User: The target is a DUF2508 family protein from Bacillaceae. Its sequence is: MAFGKKNKRKQVDERLLQEIYLLKDEWMRLREIIEKSVEPSVTGLYDLKVAEIKYFYLLREARSRGISAKHR

The starting design is an 82-residue minibinder: SPKKSRAEIIAELRAGIRKLRKKVRKARKTEPPFAQSNMISDSLAEILKNVNDKIAVAIVLDEFSEFIINPDEDDEEDDDDQ

Co-folded model of the target and the binder:
């Protein structure tokens, strides 16, 4: 009923925000590594862009849910 | 392995990305967010698994990133185009 549904939604929202912060951290870490690289590999460029894509994808989902996810 | 031109590589990647864009639109309606993001990374890994052209990869991933940010910027082209 409402109690179980509310707790499950809150759990999903908390998990979503946690994942967004982890992806942002990974994206910024990879960006720094690539910026310092003389000859980045295809794999490195792929990893960087995938992290960016997943981050913005989940950030958009958080915004549509009305969760307070600040841009950074 | 035989070499593909950059244009040929981009065309193949764009075909895969177009299918992925449709999967994302469908998944947004039917799947939880983590399944959506995992499907995206899994699909990108498959599309790009044997591609070694950095410029082609960058072009195609930038195009997909634009779709993710702004999905209403549509394919005006039909899939059944003759």
């Amino acid at each position: 009923m409402a109690f179980g549904k509310k707790n499950k939604r809150k759990q999903v929202d908390e998990r979503l925000l946690q994942e967004i912060y982890l992806l942002k951290d990974e994206w910024m870490r990879l960006r720094e590594i690539i910026e310092k690289s003389v000859e980045p590999s295809v794999t490195g460029l792929y990893d960087l862009k995938v992290a960016e894509i997943k981050y913005f994808y989940l950030l958009r989902e958080a915004r549509s849910r009305g969760i307070s996810a600040k841009h950074r | 392995s035989p070499k593909k031109s950059r244009a040929e590589i981009i065309a193949e990647l764009r075909a895969g990305i177009r299918k992925l864009r449709k999967k994302v639109r469908k998944a947004r309606k039917t799947e939880p967010p983590f399944a959506q993001s995992n499907m995206i990374s899994d699909s990108l890994a498959e599309i790009l698994k044997n591609v070694n052209d950095k410029i082609a990869v960058a072009i195609v991933l930038d195009e997909f990133s634009e779709f993710i940010i702004n999905p209403d910027e549509d394919d005006e082209e039909d899939d059944d185009d003759q």

Where on the target does it sit?

Reply: On a mostly helical surface. Target Tyr46, Val50, Ile53, Phe56, Tyr57 and Leu58 form a largely hydrophobic strip, bordered by charged residues such as Lys49, Glu52, Lys54, Arg60 and Glu61. Target Arg15, Leu16 and Glu19 lie at one end, and a loop containing Pro40 at the other. The binder's second and third helices make most of the contacts. All structures and binding outcomes here are computed, and none is measured.

User: I'm deciding whether to order the Q36V mutant. Is it predicted to bind better or worse than the start?

Reply: Far better; predicted binding improves greatly. Binder Gln36, in the second helix, lies against target Tyr57 and hydrogen-bonds to it. Valine gives up the bond but keeps the packing, suggesting that a compact nonpolar group suits this ring. Elsewhere, binder Leu61 reaches target Tyr46, and binder Ile68 and Ile69 reach target Phe56, while binder Val24 and Lys54 lose contacts. This mutant becomes the parent sequence, on which further replacements build.

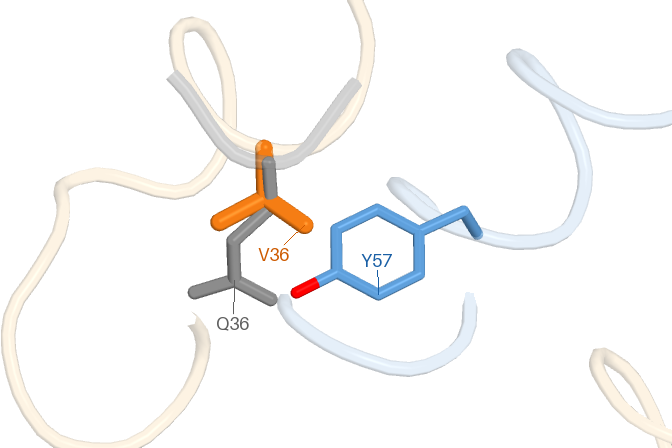
Q36V beside target Tyr57, with the old side chain in gray, the new one in orange and the target in blue. Dashes in these pictures mark polar contacts in a single prediction; only those that persist from model to model count as bonds in the text.

User: If we introduce P33A, should we expect improvement?

Reply: No, expect no meaningful change. Binder Pro33, in the second helix, touches target Leu16, Glu61 and Arg65. Alanine retains only Glu61, so the other contacts appear dispensable. Proline stays.

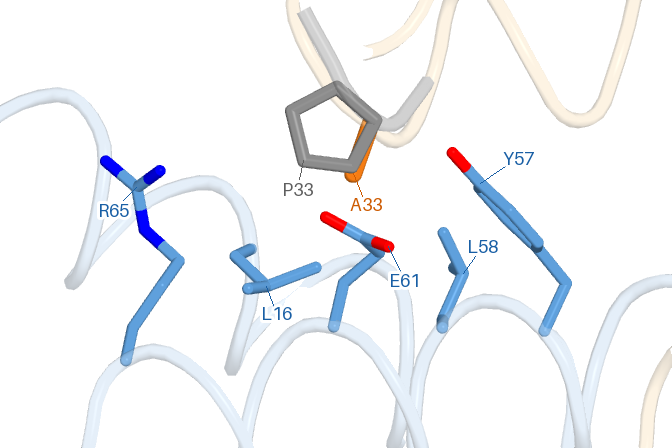
P33A with target Leu16, Glu61 and Arg65.

User: How does a mutant with V36Y, S41Q and P71Q compare with the parent sequence?

Reply: Its predicted affinity falls far short. Beforehand, binder Val36 meets target Tyr57, binder Ser41 hydrogen-bonds to target Lys54, and binder Pro71 rests on target Arg60. The mutant cannot be placed reliably. Larger side chains may crowd the second helix's interface, but no single replacement can be blamed, and none is kept.

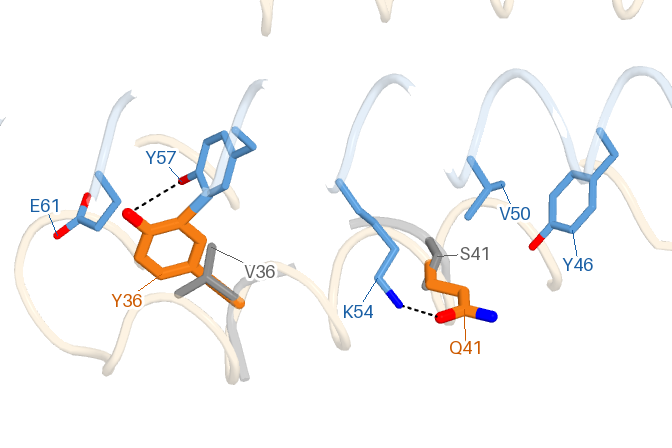
S41Q and V36Y with target Lys54 and Tyr57.

User: Quick check on S37F, L44F and F64H together: gain, loss or wash?

Reply: A large predicted loss. In the parent sequence, binder Ser37 sits against target Lys54 and Leu58, binder Leu44 grazes target Tyr46, Val50 and Ile53, and binder Phe64 covers that same isoleucine. No dependable arrangement emerges for the mutant. Added bulk and a more polar ring are both possible causes, and the set is dropped.

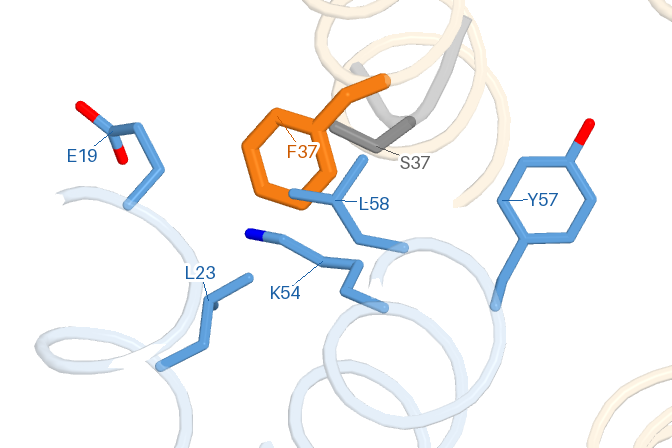
S37F with target Lys54, Tyr57 and Leu58.

User: Would a mutant carrying P33K, F34K and I68E bind better or worse?

Reply: Far worse; predicted binding drops sharply. Binder Pro33 and Phe34 ordinarily cover the area around target Leu16 and Glu19, while binder Ile68 lies on target Phe56 and Tyr57. Burying charges in their place could be costly, but the modelled complex is too uncertain to show new contacts. The parent sequence stands.

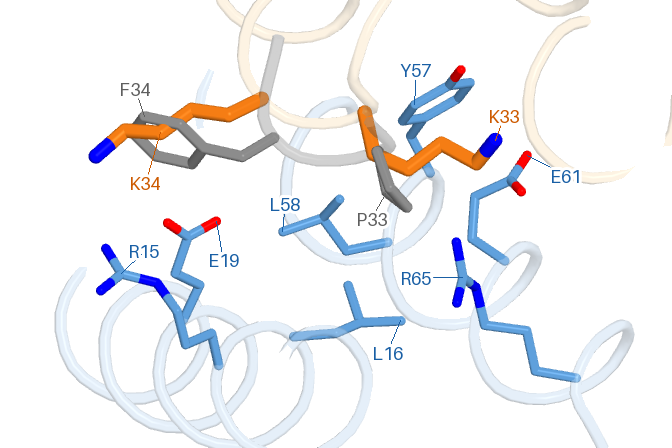
P33K and F34K with target Leu16, Glu19, Glu61 and Arg65.

User: Should we expect I40V to improve the binder?

Reply: No, expect a decline. Binder Ile40, in the second helix, presses against target Tyr57. Valine, one carbon smaller, loses that contact and only brushes target Ile53. The position seems to need enough reach to meet the ring, so isoleucine stays.

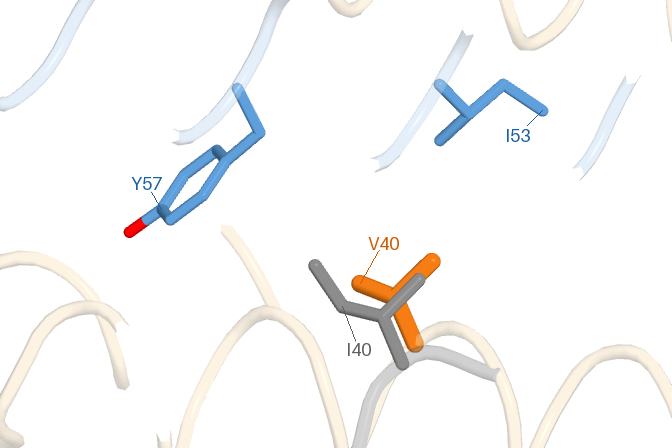
I40V with target Ile53 and Tyr57.

User: How does R28E compare with the parent sequence in affinity?

Reply: It falls short in the prediction. Binder Arg28, in the first helix, forms a salt bridge with target Glu61 while sitting near the positive target Arg60. Glutamate reverses this, pairing with Arg60 and approaching the negative Glu61, and it adds a hydrogen bond to target Tyr57. Repulsion from Glu61 may outweigh the gains, though the contacts do not settle it. Arginine stays.

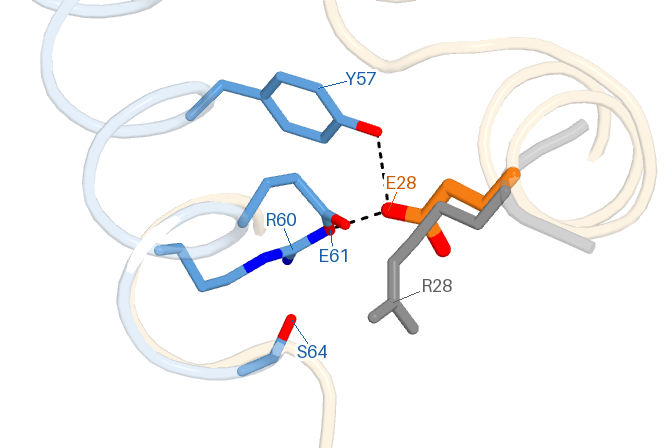
R28E with target Tyr57, Arg60 and Glu61.

User: P71Y: gain, loss or wash?

Reply: A predicted wash. Binder Pro71, in the loop after the third helix, leans on target Arg60. Tyrosine instead touches target Tyr57 and hydrogen-bonds to target Glu61, apparently an even trade. It is not carried forward.

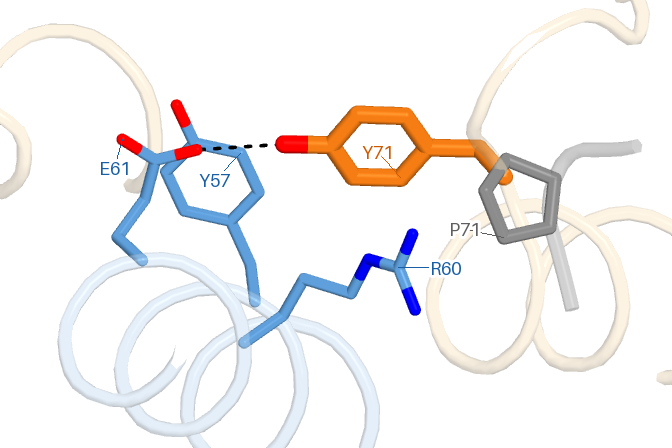
P71Y with target Tyr57, Arg60 and Glu61.

User: I'm considering ordering L48F. Does it bind better or worse?

Reply: Better; predicted binding improves. Both leucine and phenylalanine at this second-helix position contact target Tyr46, but an aromatic ring plausibly offers the tyrosine a broader surface. Binder Leu44 also gains a backbone hydrogen bond to that tyrosine, and binder Lys54 engages target Pro40 and Ser41. L48F joins Q36V in the parent sequence.

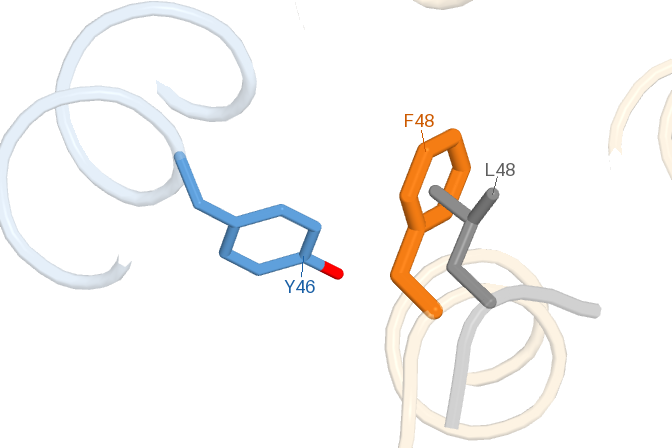
L48F with target Tyr46.

User: If we introduce K54R, should the binder improve?

Reply: No, expect much the same binding. Binder Lys54, in the third helix, hydrogen-bonds to the backbone of target Pro40 and lies along target Ser41, Val42 and Leu45. Arginine, also long and positive, preserves the bond and the Leu45 contact, which may be enough. Lysine stays.

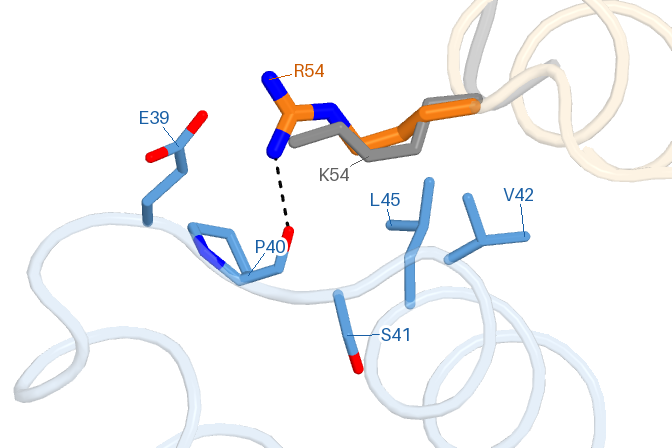
K54R with target Pro40, Ser41, Val42 and Leu45.

User: How does the mutant combining F34D, S37N and D62E compare?

Reply: It closely matches the parent sequence in predicted affinity. Binder Asp34 trades phenylalanine's packing against target Arg15 and Glu19 for a salt bridge with Arg15. Binder Asn37 keeps serine's contacts, adding target Tyr57 and a hydrogen bond to the backbone of target Lys54. Binder Glu62 preserves the salt bridge to target Lys49. Individual effects could be small or could cancel, and none of these replacements is kept.

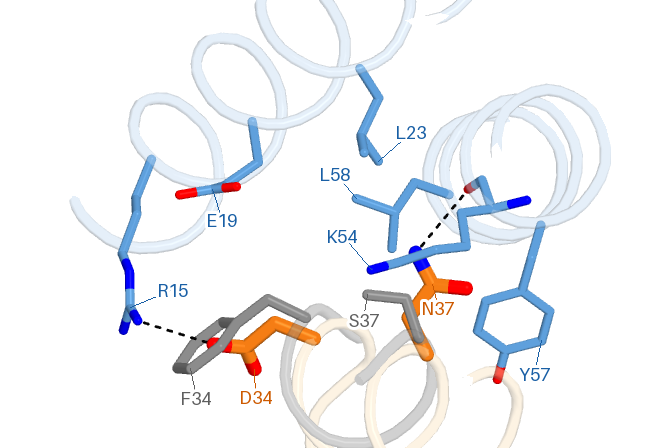
S37N and F34D with target Arg15, Lys54, Tyr57 and Leu58.

User: Quick check on V36F: gain, loss or wash?

Reply: A predicted loss. Phenylalanine still touches target Tyr57, but binder Arg28 loses its packing with target Arg60 and its salt bridge with target Glu61, and binder Leu61 leaves target Ile53. The large ring probably displaces its neighbors, so size seems to matter here as well as hydrophobicity. Valine stays.

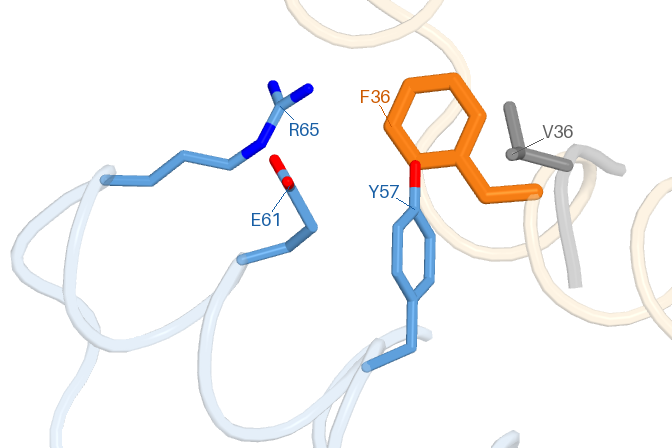
V36F with target Tyr57, Glu61 and Arg65.

User: Would D62Q bind better or worse than the parent sequence?

Reply: Neither; predicted binding is about the same. The salt bridge from binder Asp62, in the third helix, to target Lys49 becomes a hydrogen bond, and binder Leu61 loses touch with target Ile53. A neutral polar partner apparently serves this lysine adequately. Aspartate stays.

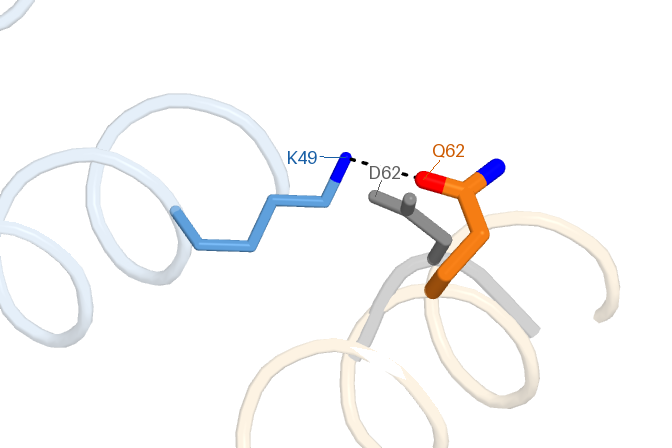
D62Q with target Lys49.

User: Should we expect an improvement from I68V?

Reply: No, expect little difference. Shortening this third-helix side chain removes its contact with target Phe56, while the packing against target Tyr57 and the backbone hydrogen bond to target Arg60 remain. The lost contact seems to contribute little, and the parent sequence is unchanged.

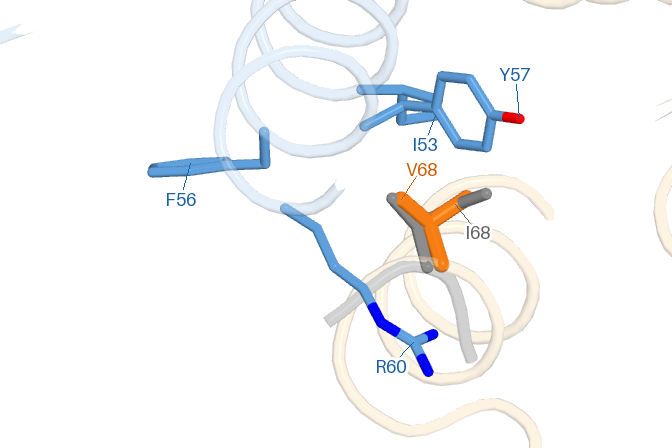
I68V with target Phe56, Tyr57 and Arg60.

User: Where does a mutant with F34Y, I40W and S41I stand against the parent sequence?

Reply: About level in predicted affinity. Each replacement keeps the old packing and extends it: binder Tyr34 to target Leu16, binder Trp40 to target Ile53 and Lys54, and binder Ile41 to target Val50. However, the serine's hydrogen bond to target Lys54 disappears, as do the backbone bonds from binder Leu44 and Ala45 to target Tyr46. Extra packing may only offset the lost bonds. The set is not adopted.

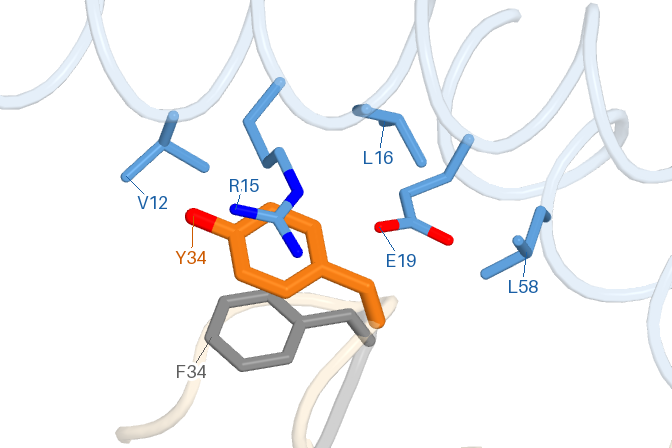
F34Y with target Arg15, Leu16 and Glu19.

User: Is R28Q a gain, a loss or a wash?

Reply: A wash, as modelled. Glutamine hydrogen-bonds to target Arg60, giving up arginine's packing and its salt bridge with target Glu61. Removing a positive charge beside Arg60 may compensate. Arginine stays.

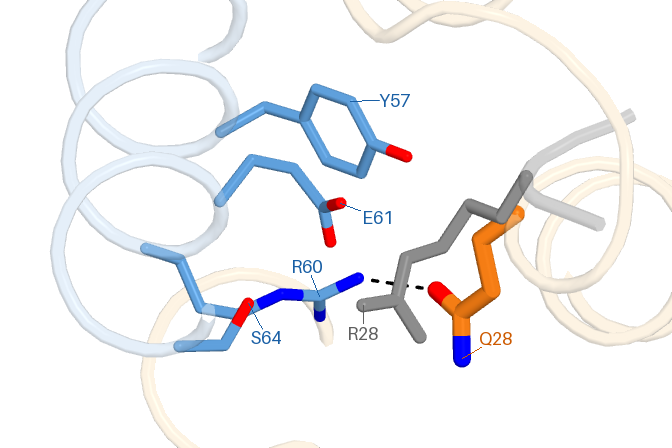
R28Q with target Tyr57, Arg60 and Glu61.

User: And if I order R28H, is binding better or worse?

Reply: Neither, according to the prediction. Histidine lies against target Tyr57 and hydrogen-bonds to it, with no bridge to target Glu61. Since glutamine also manages without that bridge, the decline with glutamate more likely reflects its negative charge. Arginine is again retained.

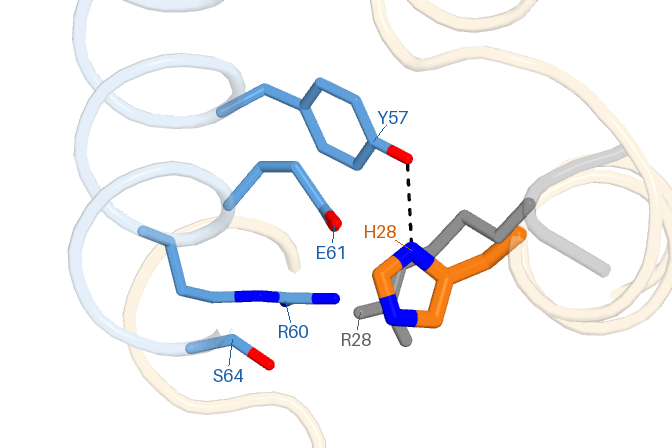
R28H with target Tyr57, Arg60 and Glu61.

User: If we introduce F34V, S65R and P71I, should we expect improvement?

Reply: Yes, improvement is expected. Binder Ser65, in the third helix, scarcely reaches target Ile53, whereas arginine stretches across target Glu52, Ile53 and Phe56 and forms a salt bridge with Glu52, despite the nearby positive target Lys49. Binder Val34 still meets target Arg15 and Glu19, and binder Ile71 still meets target Arg60. That arginine gains a backbone hydrogen bond with binder Ile69 and a salt bridge with binder Asp72, and is no longer close to binder Arg28. Any of these changes might help, and none is isolated. All three replacements enter the parent sequence.

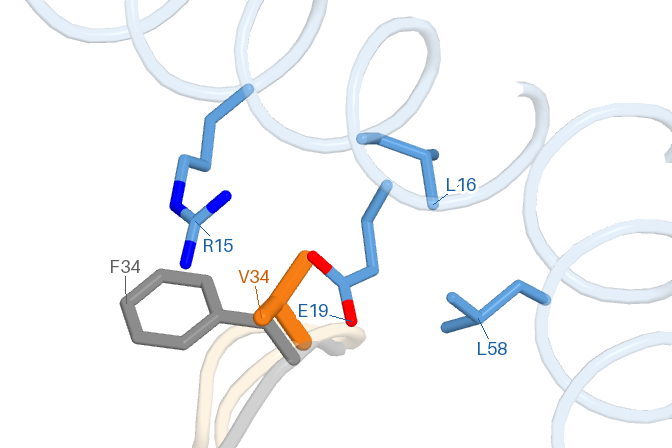
F34V with target Arg15, Leu16 and Glu19.

User: How does a mutant with L44Y, K54Q and I69E compare with that parent sequence?

Reply: It falls far short in predicted affinity. Binder Tyr44 touches target Tyr46 and Ile53 but loses leucine's backbone bond to Tyr46 and its contact with target Val50. Binder Gln54 lets go of target Pro40, Ser41 and Val42, and only skims Leu45. Binder Glu69 keeps the backbone bond to target Arg60. Binder Val57, Leu61 and Arg65 also lose contacts, suggesting a less snug third helix, though the responsible replacement is unclear. The set is dropped.

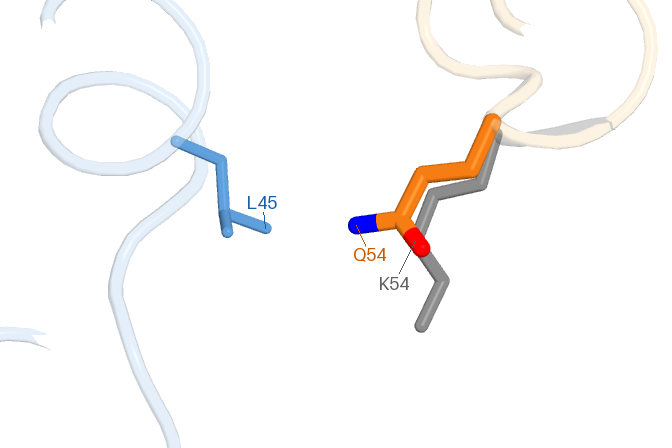
K54Q near target Leu45, with the old binder laid onto the new pose.

User: Which design is best overall?

Reply: The one carrying Q36V, L48F, F34V, S65R and P71I. It is predicted to bind far better than the start, with a confidently modelled interface. Its sequence is: SPKKSRAEIIAELRAGIRKLRKKVRKARKTEPPVAVSNMISDSLAEIFKNVNDKIAVAIVLDEFREFIINIDEDDEEDDDDQ

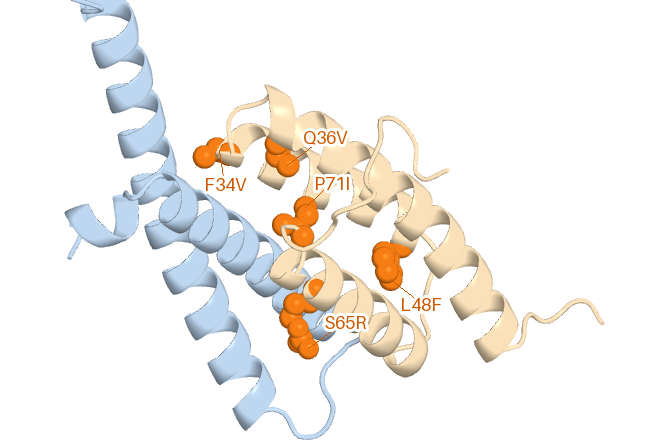
The whole final complex, with the target pale blue, the binder pale orange and side chains that differ from the start as orange spheres.

User: What does this target want from a binder?

Reply: The predictions favor well-sized nonpolar side chains around two target tyrosines. Tyr57 takes a compact valine at binder position 36, a residue with isoleucine's reach at 40, and isoleucine or valine at 68. Tyr46 takes phenylalanine at binder position 48, alongside backbone hydrogen bonds from 44 and 45.

Around that core, they favor lysine or arginine at binder position 54 for the target's Pro40 loop, and an acidic or neutral polar residue at 62 for target Lys49. Binder Arg65, facing target Glu52, is favored as part of a set with Val34 and Ile71.

They argue against an aromatic ring at binder position 36, a shorter side chain at 40 and a negative charge at 28. On the less specific evidence of combined replacements, they also discourage charging binder positions 33, 34 and 68 together, placing large rings at 37 and 44, and giving up the hold on the target's loop.